Target, a bacterial repeat protein of the TIGR04076 family: MKKFEYQIEKVTGHCSCGYKVGDIFQCEGMNTPCTPFCGGAYMALFPIQVALHNGATFNFEENPKSKGNLACPDNGYVVFKVTLIEE

Starting design, a 92-residue minibinder: SEEIKESTLEMLRMTLRYFKEHPKYKERTAKQTIRSIIEAVRAFLKASEGSKNKEELARKLKELDRRLKKAKSRSDFIEILESLMDIVEAVQ

Here is the predicted structure of the unmutated complex.
């Protein structure tokens, strides 16, 4: 079962869920990392999780099995990175 | 495989529901989300070796990529998402 890591790279404004730079979340398969998890953030992250699960690589990334610069849809104040950490 | 297909469809259904129910999303953020979805569908097509219509579906995906560049309205985004679902459903 594939495992993924969500990492918060940047926070430039208010996050209603209280996320901060350095927060790390792990999730497996097609699941959220925890309950509750911010639904808006998940909408930005889940498509990349699915892409990585499907075998995508992002060759412009230092680690091609990751994708950063994923902004929360509310105001873009919270920016995430998703990494495939276990095949 | 059917697991990858169902996961990709579930992602599309969730996103489509979100876009229909949340009228206040920004154009830039919507495009970023749909761009990510196109990457997931592209990876799905690549992983679906042996599909007889893979090349046709890849062409349709490129056209949707171009449509996304010009999309502005909520209905534009919903139409693109629905077309992406059609592509995924068409894979054998």
């Amino acid at each position: 079962m594939k495992k993924f890591e969500y990492q918060i790279e940047k926070v430039t404004g208010h996050c209603s869920c209280g996320y901060k730079v350095g927060d790390i979340f792990q999730c497996e398969g097609m699941n959220t990392p925890c309950t509750p998890f911010c639904g808006g953030a998940y909408m930005a992250l889940f498509p990349i999780q699915v892409a990585l699960h499907n075998g995508a690589t992002f060759n412009f990334e230092e680690n091609p099995k990751s994708k950063g610069n994923l902004a929360c849809p509310d105001n873009g104040y919270v920016v995430f990175k998703v990494t495939l950490i276990e095949e | 495989s059917e697991e990858i297909k169902e996961s990709t469809l579930e992602m599309l259904r969730m996103t489509l529901r979100y876009f229909k129910e949340h009228p206040k999303y920004k154009e830039r953020t919507a495009k970023q989300t749909i761009r990510s979805i196109i990457e997931a569908v592209r990876a799905f097509l690549k992983a679906s070796e042996g599909s007889k219509n893979k090349e046709e579906l890849a062409r349709k995906l490129k056209e949707l990529d171009r449509r996304l560049k010009k999309a502005k309205s909520r209905s534009d985004f919903i139409e693109i998402l629905e077309s992406l679902m059609d592509i995924v459903e068409a894979v054998q």

The site on the target was a largely hydrophobic helical stretch from Tyr42 to Asn54, bordered by loops carrying Met30, Ala56, Phe58 and Pro73. The binder lay against it with its first two helices. All structures and effects on binding were computed, not measured. Each variant was built on the current lead, initially the starting design, and its mutations were kept only if it outperformed that lead in silico.

## Variant 1: positions 8 and 37

Binder Thr8, which hydrogen-bonded to target Asn54, was changed to Val, and Ile37, which rested on target Pro47, to Lys. Predicted binding was greatly reduced, and no reliable complex emerged. Valine lacks the hydroxyl for that hydrogen bond, and lysine brings charge to a nonpolar contact, so either could have been responsible.

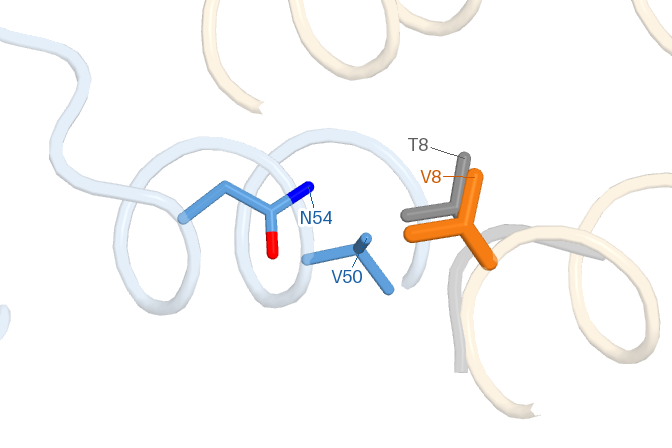
Thr8 to Val, overlaid on the earlier design's pose near target Val50 and Asn54, with the old side chain gray, the new one orange and target residues blue. Each close-up shows one of several predicted models, with close polar atoms joined by dashes; the discussion ignores those that don't recur across predictions.

## Variant 2: positions 7 and 33

The binder mutations were Ser7 to Thr and Thr33 to Ile. Ser7 had sat against target Met30, while Thr33 only grazed target Met43 and Pro47.

This variant outperformed the starting design by a wide margin in silico and became the current lead. Thr7 reached target Val50 as well as Met30, and Ile33 lightly touched target Met43, Ala44 and Pro47. Both mutations added nonpolar surface beside hydrophobic residues, a plausible source of the gain, though their shares could not be separated.

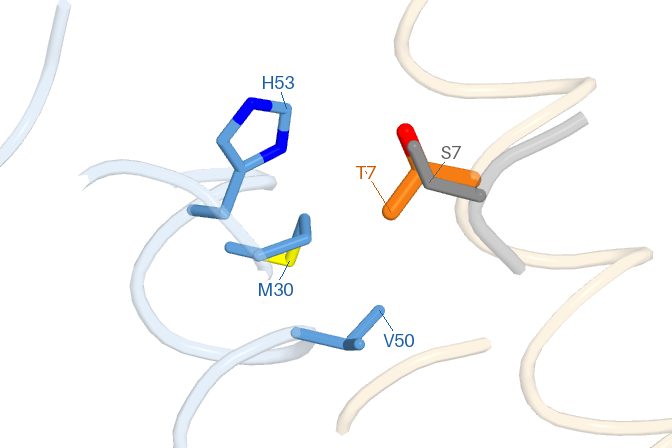
Ser7 to Thr, with target Met30, Val50 and His53.

## Variant 3: positions 37 and 47

Binder Ile37, the neighbor of target Pro47, became Asp, and Ala47, just within reach of target Asn54, became Gly.

Predicted binding was sharply reduced. Asp37 still met the proline, but Gly47 had no stable contact. Binder Arg28 and Ser36 gained hydrogen bonds to the target backbone, while the first helix lost packing on target Val50, Tyr42 and Met43. A carboxylate is costly to strip of water, and glycine destabilizes helices, so both may have disturbed the fit.

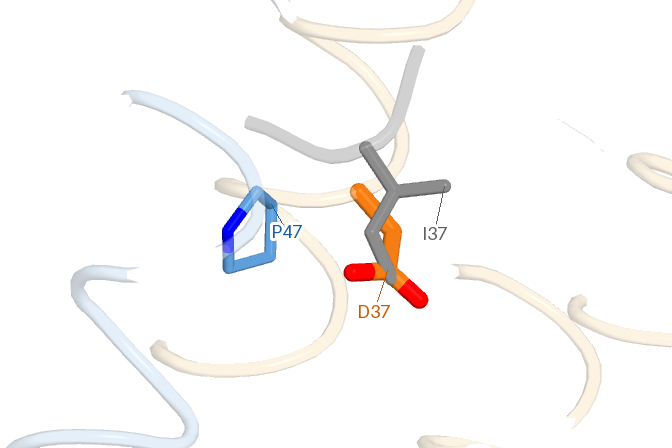
Ile37 to Asp, beside target Pro47.

## Variant 4: positions 15 and 39

In the binder, Thr15 to Leu altered a contact with target Met43, and Glu39 to Lys one with target Phe58.

The variant badly underperformed the current lead in silico. Both contacts survived, and Lys39 added a hydrogen bond to the backbone of target Thr57, but binder Ser36 came away from target Pro47. That loss may have mattered, although the contacts hardly explained so large a drop.

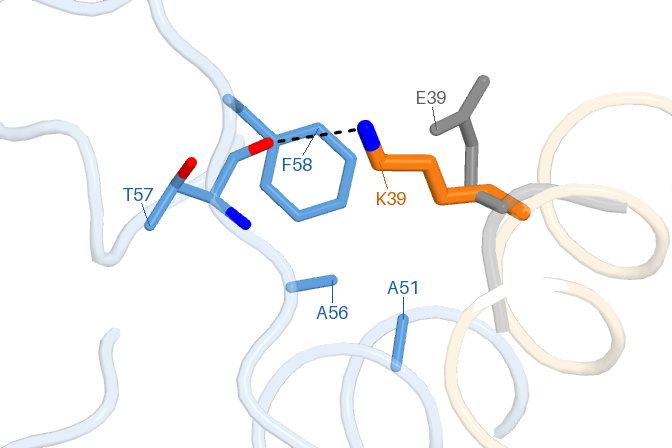
Glu39 to Lys, with target Ala56, Thr57 and Phe58.

## Variant 5: positions 11 and 39

Binder Met11, nestled among target Phe46, Pro47 and Val50, was mutated to Arg, and Glu39, against target Phe58, to Asp.

Predicted binding was much reduced, leaving no trustworthy pose. Methionine is flexible and nonpolar, well suited to such a patch, whereas arginine would bury a charge there. That seemed the likelier cause, but the shorter Asp39 might also have lost its reach to the ring.

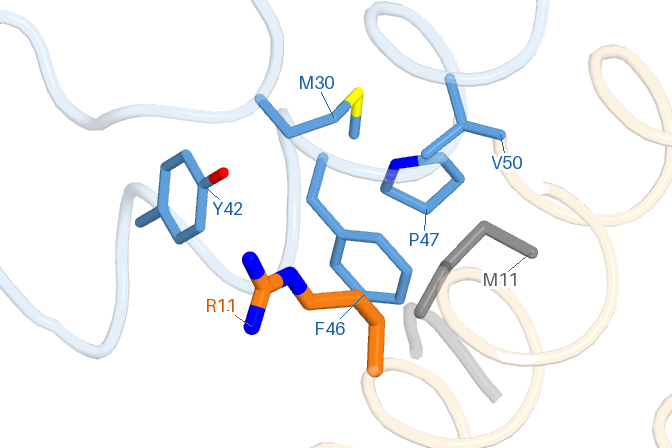
Met11 to Arg, with target Phe46, Pro47 and Val50.

## Variant 6: positions 26 and 40

Lys26, in a binder loop that brushed target Asp74 and Asn75, became Met. Binder Ala40 became Val; the alanine had fitted against target Val50 and Ala51, its backbone hydrogen-bonded to target Asn54.

In silico, the variant fell far short of the current lead and could not be placed with confidence. A backbone hydrogen bond requires close approach, so a branched side chain at position 40 may have wedged the proteins apart.

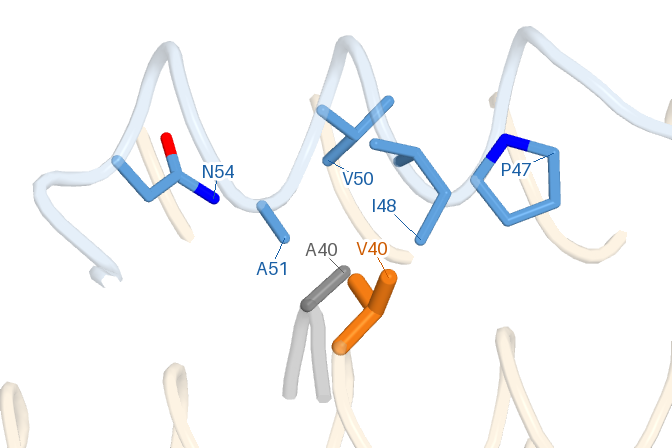
Ala40 to Val, with target Val50, Ala51 and Asn54.

## Variant 7: positions 40 and 47

This variant combined binder Ala40 to Glu, at the close contact with target Val50, Ala51 and Asn54, and Ala47 to Lys, on the fringe by Asn54.

Predicted binding was severely reduced, and the docking was uncertain. Glutamate probably brought too much bulk and charge into a space fitted by a methyl group, though Lys47 could have contributed.

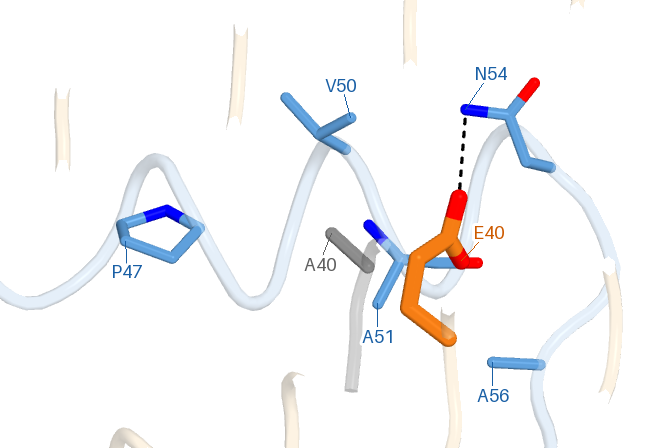
Ala40 to Glu, among target Pro47, Val50, Ala51 and Asn54.

## Variant 8: positions 39 and 43

Binder Glu39, on target Phe58, was changed to Arg, and Ala43, on target Asn54 and Ala56, to Gln.

The pair underperformed heavily in silico. Arg39 kept Phe58 and hydrogen-bonded to the backbone of target Thr57, while Gln43 traded Asn54 for target Ala51. Elsewhere, binder Lys26 settled on target Asn75 and binder Met14 left target Met43. The longer side chains may have nudged the binder out of position.

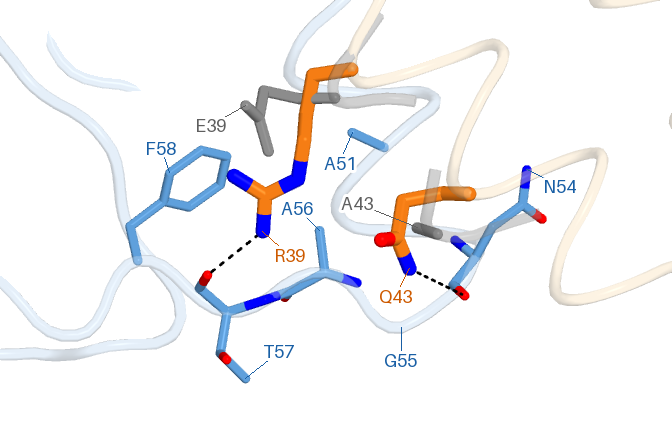
Ala43 to Gln and Glu39 to Arg, with target Ala51, Asn54, Ala56, Thr57 and Phe58.

## Variant 9: positions 26 and 44

Binder Lys26 to Ala and Phe44 to Tyr changed residues that had only skimmed the target, the former at Asp74 and Asn75, the latter at Asn54.

Predicted binding was reduced. Ala26 made no lasting contact, Tyr44 remained marginal, and binder Met14 lost its packing on target Met43. The lysine's charge may have complemented Asp74, but such faint contacts left the cause unclear.

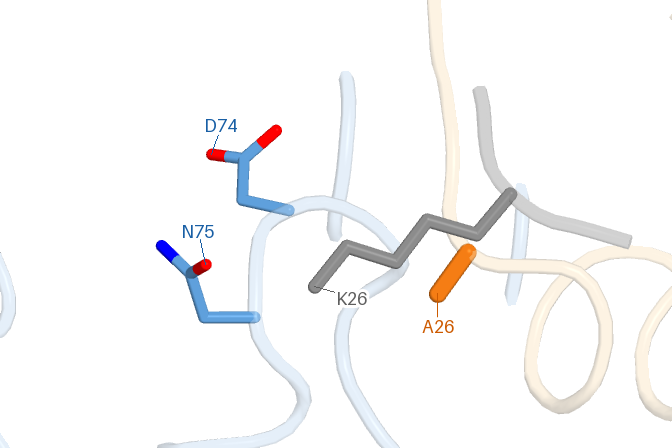
Lys26 to Ala, near target Asp74 and Asn75.

## Variant 10: positions 40 and 47

Binder Ala40, tucked against target Val50, Ala51 and Asn54, became Asp, and Ala47, at the edge of Asn54, became Ser.

The variant greatly underperformed in silico, with no dependable binding mode. Valine, glutamate and aspartate at position 40 had now all accompanied this result. Each came with a second mutation, but their shared feature, being larger than alanine, suggested a lack of room.

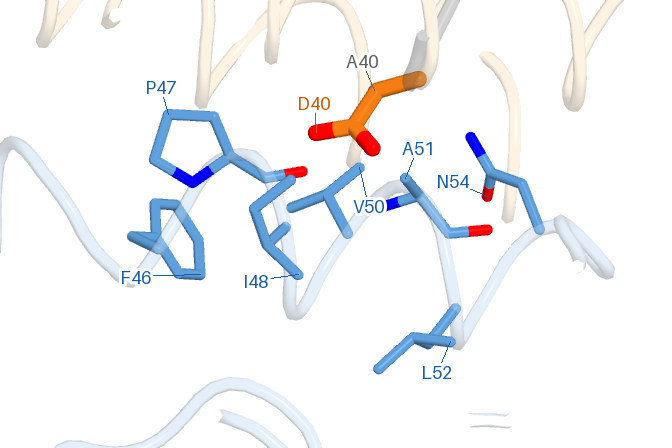
Ala40 to Asp, overlaid on the earlier design's pose, with target Pro47, Val50, Ala51 and Asn54.

## Variant 11: positions 3 and 32

The binder received Glu3 to Ala and Gln32 to Asn. Glu3 had lightly touched target His53, and Gln32 had hydrogen-bonded to the backbone of target Ala71.

A large reduction in predicted binding followed. Neither new residue held a contact with the target. Asparagine carries the same amide as glutamine on a chain one carbon shorter, which probably left Ala71 out of reach; losing Glu3 may have added to the cost.

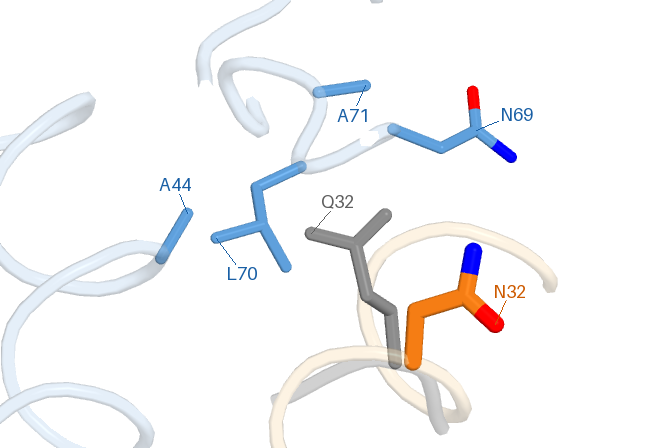
Gln32 to Asn, near target Leu70 and Ala71.

## Variant 12: positions 39 and 43

Binder Glu39, beside target Phe58, was mutated to Gln, and Ala43, beside target Asn54 and Ala56, to Arg.

Predicted binding was strongly reduced, and no convincing complex formed. Glutamine is nearly the shape of glutamate, so suspicion fell mainly on the bulky Arg43, consistent with crowding by Gln43 in variant 8.

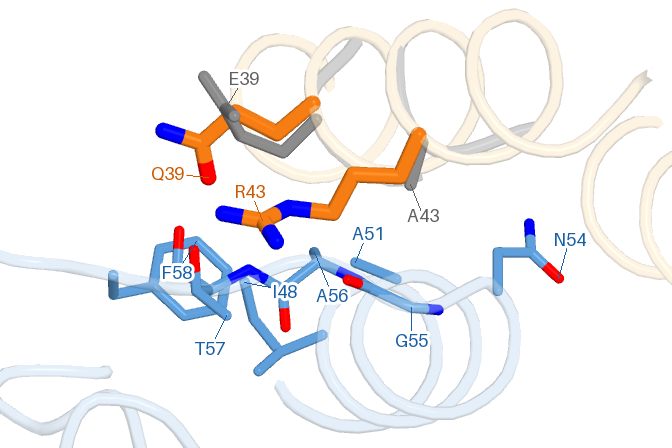
Ala43 to Arg and Glu39 to Gln, overlaid on the earlier design's pose, with target Asn54, Ala56 and Phe58.

## Variant 13: positions 39 and 44

Here binder Glu39, which leaned on target Phe58, became Tyr, and Phe44, in slight contact with target Asn54, became Leu.

Predicted binding was improved, making this the current lead. Tyr39 packed on Phe58, and Leu44 stayed peripheral. An aromatic ring plausibly suited the phenylalanine better than the charged or amide side chains tried there, although Leu44 could also have helped.

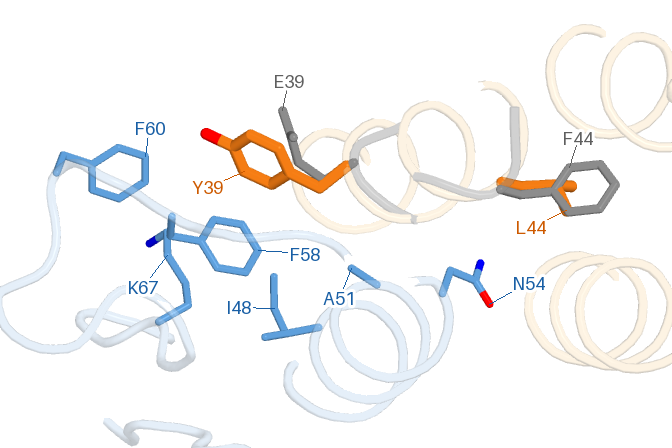
Glu39 to Tyr and Phe44 to Leu, with target Asn54, Phe58 and Phe60.

## Variant 14: positions 36 and 47

Binder Ser36, lying on target Pro47 and Ile48, was changed to Phe, and Ala47, barely reaching target Asn54, to Leu.

The variant underperformed by a wide margin in silico. Yet Phe36 added target Phe58, Lys67 and Leu70 to its partners, Leu47 packed on Asn54, and binder Tyr39 reached target Phe60. Binder Gln32, however, lost its packing on target Ala71. The added bulk may have forced a poorer fit despite touching more of the target.

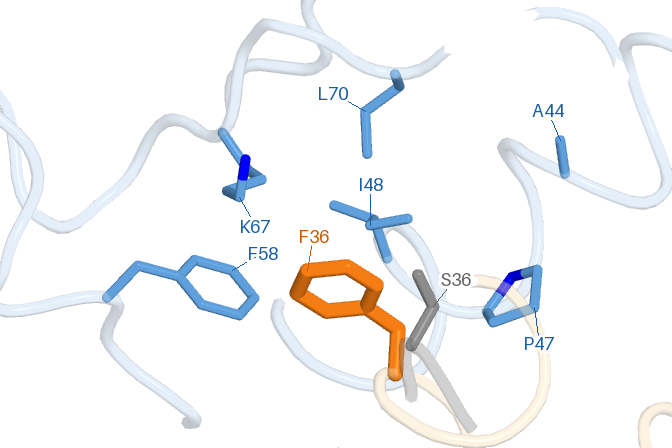
Ser36 to Phe, with target Pro47, Ile48, Phe58, Lys67 and Leu70.

## Variant 15: positions 5 and 37

The binder mutations were Lys5 to His, at a position with no regular target contact, and Ile37 to Val, against target Pro47.

This variant outperformed the current lead in silico and replaced it. His5 stayed off the interface, Val37 retained Pro47, and binder Thr15 lost its packing on target Met43. Unlike lysine or aspartate, valine kept position 37 nonpolar, and its smaller size may have eased the fit, but the contacts did not establish why the pair helped.

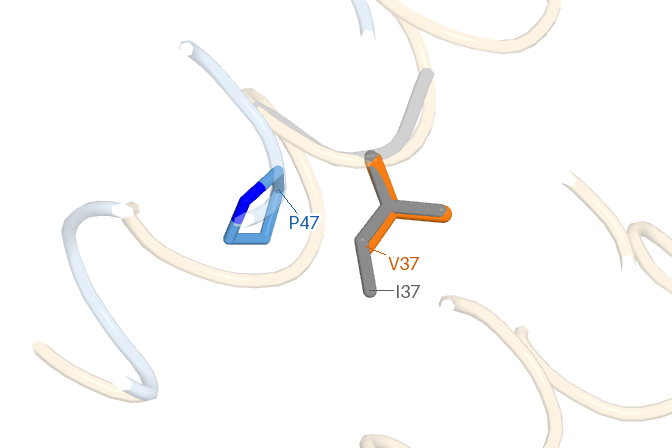
Ile37 to Val, beside target Pro47.

## Variant 16: positions 43 and 44

Binder Ala43, against target Asn54 and Ala56, became Ser, and Leu44, which grazed Asn54, became His.

Predicted binding was essentially unchanged, so the current lead stayed. Ser43 kept its neighbors, added target Ala51 and hydrogen-bonded to Asn54, while His44 remained marginal. Binder Glu3 also gained a hydrogen bond to target His53. Serine was apparently small enough to fit, and the new bonds may merely have replaced bonds to water.

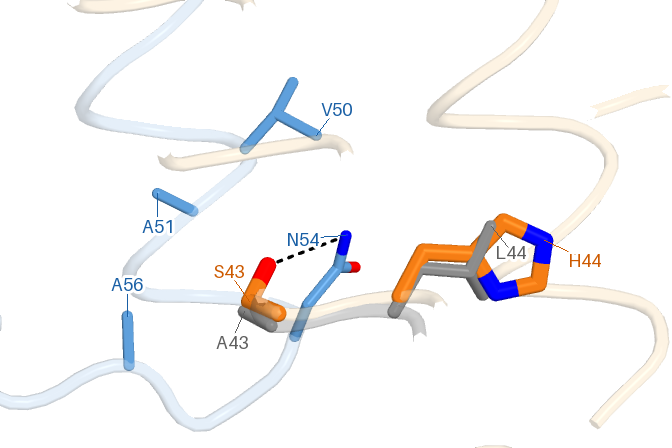
Ala43 to Ser and Leu44 to His, with target Ala51, Asn54 and Ala56.

## Variant 17: positions 4 and 36

Binder Ile4, which in the current lead rested on target His53, was mutated to Val, and Ser36, on target Pro47 and Ile48, to Asn.

The variant underperformed in silico. Val4 shifted to target Asn54, and Asn36 kept its partners while hydrogen-bonding to the backbone of target Ala44. Binder Ile33 moved from target Pro73 to Met43. As with phenylalanine, enlarging position 36 may have displaced the neighboring part of the helix, though shortening Ile4 could also have mattered.

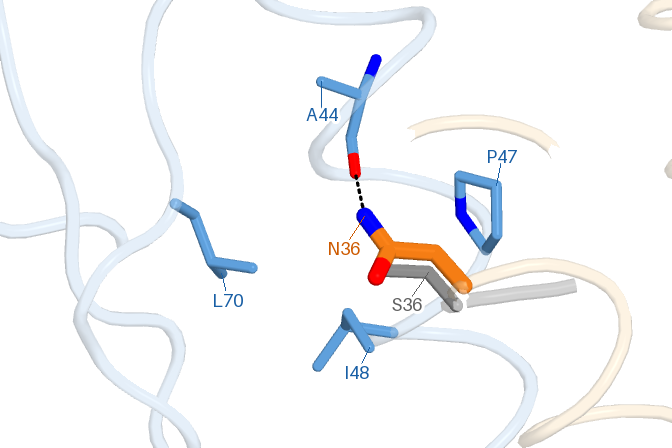
Ser36 to Asn, with target Ala44, Pro47 and Ile48.

## The resulting design

Variant 15 was the best overall, far outperforming the starting design in silico, with a confidently modelled interface. It carried Ser7 to Thr, Thr33 to Ile, Glu39 to Tyr, Phe44 to Leu, Lys5 to His and Ile37 to Val.

Final sequence: SEEIHETTLEMLRMTLRYFKEHPKYKERTAKQIIRSVIYAVRALLKASEGSKNKEELARKLKELDRRLKKAKSRSDFIEILESLMDIVEAVQ

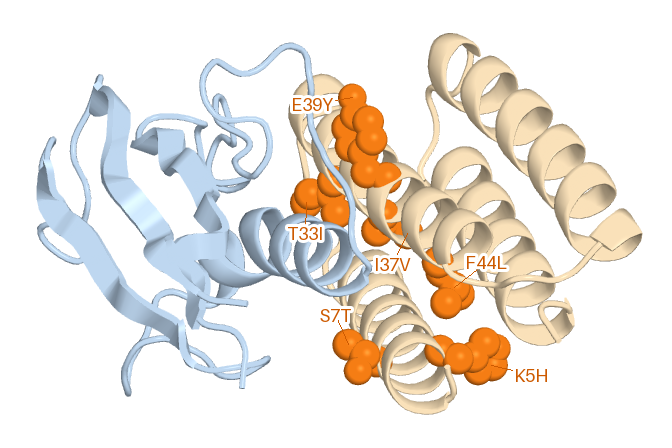
The final complex, with the target pale blue, the binder pale orange and side chains that differ from the start as orange spheres.

## What the target wanted

Because mutations came in pairs, preferences at single positions remained inferences. The predictions favored nonpolar packing along the target's helical stretch: binder Met11 on Phe46, Pro47 and Val50, Met14 on Tyr42 and Phe46, Tyr18 on Met43, and Val37 on Pro47. Around it, they favored binder Ile4 on target His53, Thr7 on Met30 and Val50, Thr29 and Ile33 on Pro73, and an aromatic Tyr39 on Phe58.

Where the binder's second helix came close, small residues fared best in silico: Ser at 36, Ala at 40, and Ala or Ser at 43. The favored designs also kept hydrogen bonds from binder Thr8 and the Ala40 backbone to target Asn54, and from Gln32 to the backbone of target Ala71.

The predictions argued against charge at binder positions 11 and 37, added bulk at 36, 40 and 43, and a shortened Gln32. Extra contacts or hydrogen bonds did not by themselves improve predicted binding, particularly when existing packing was lost.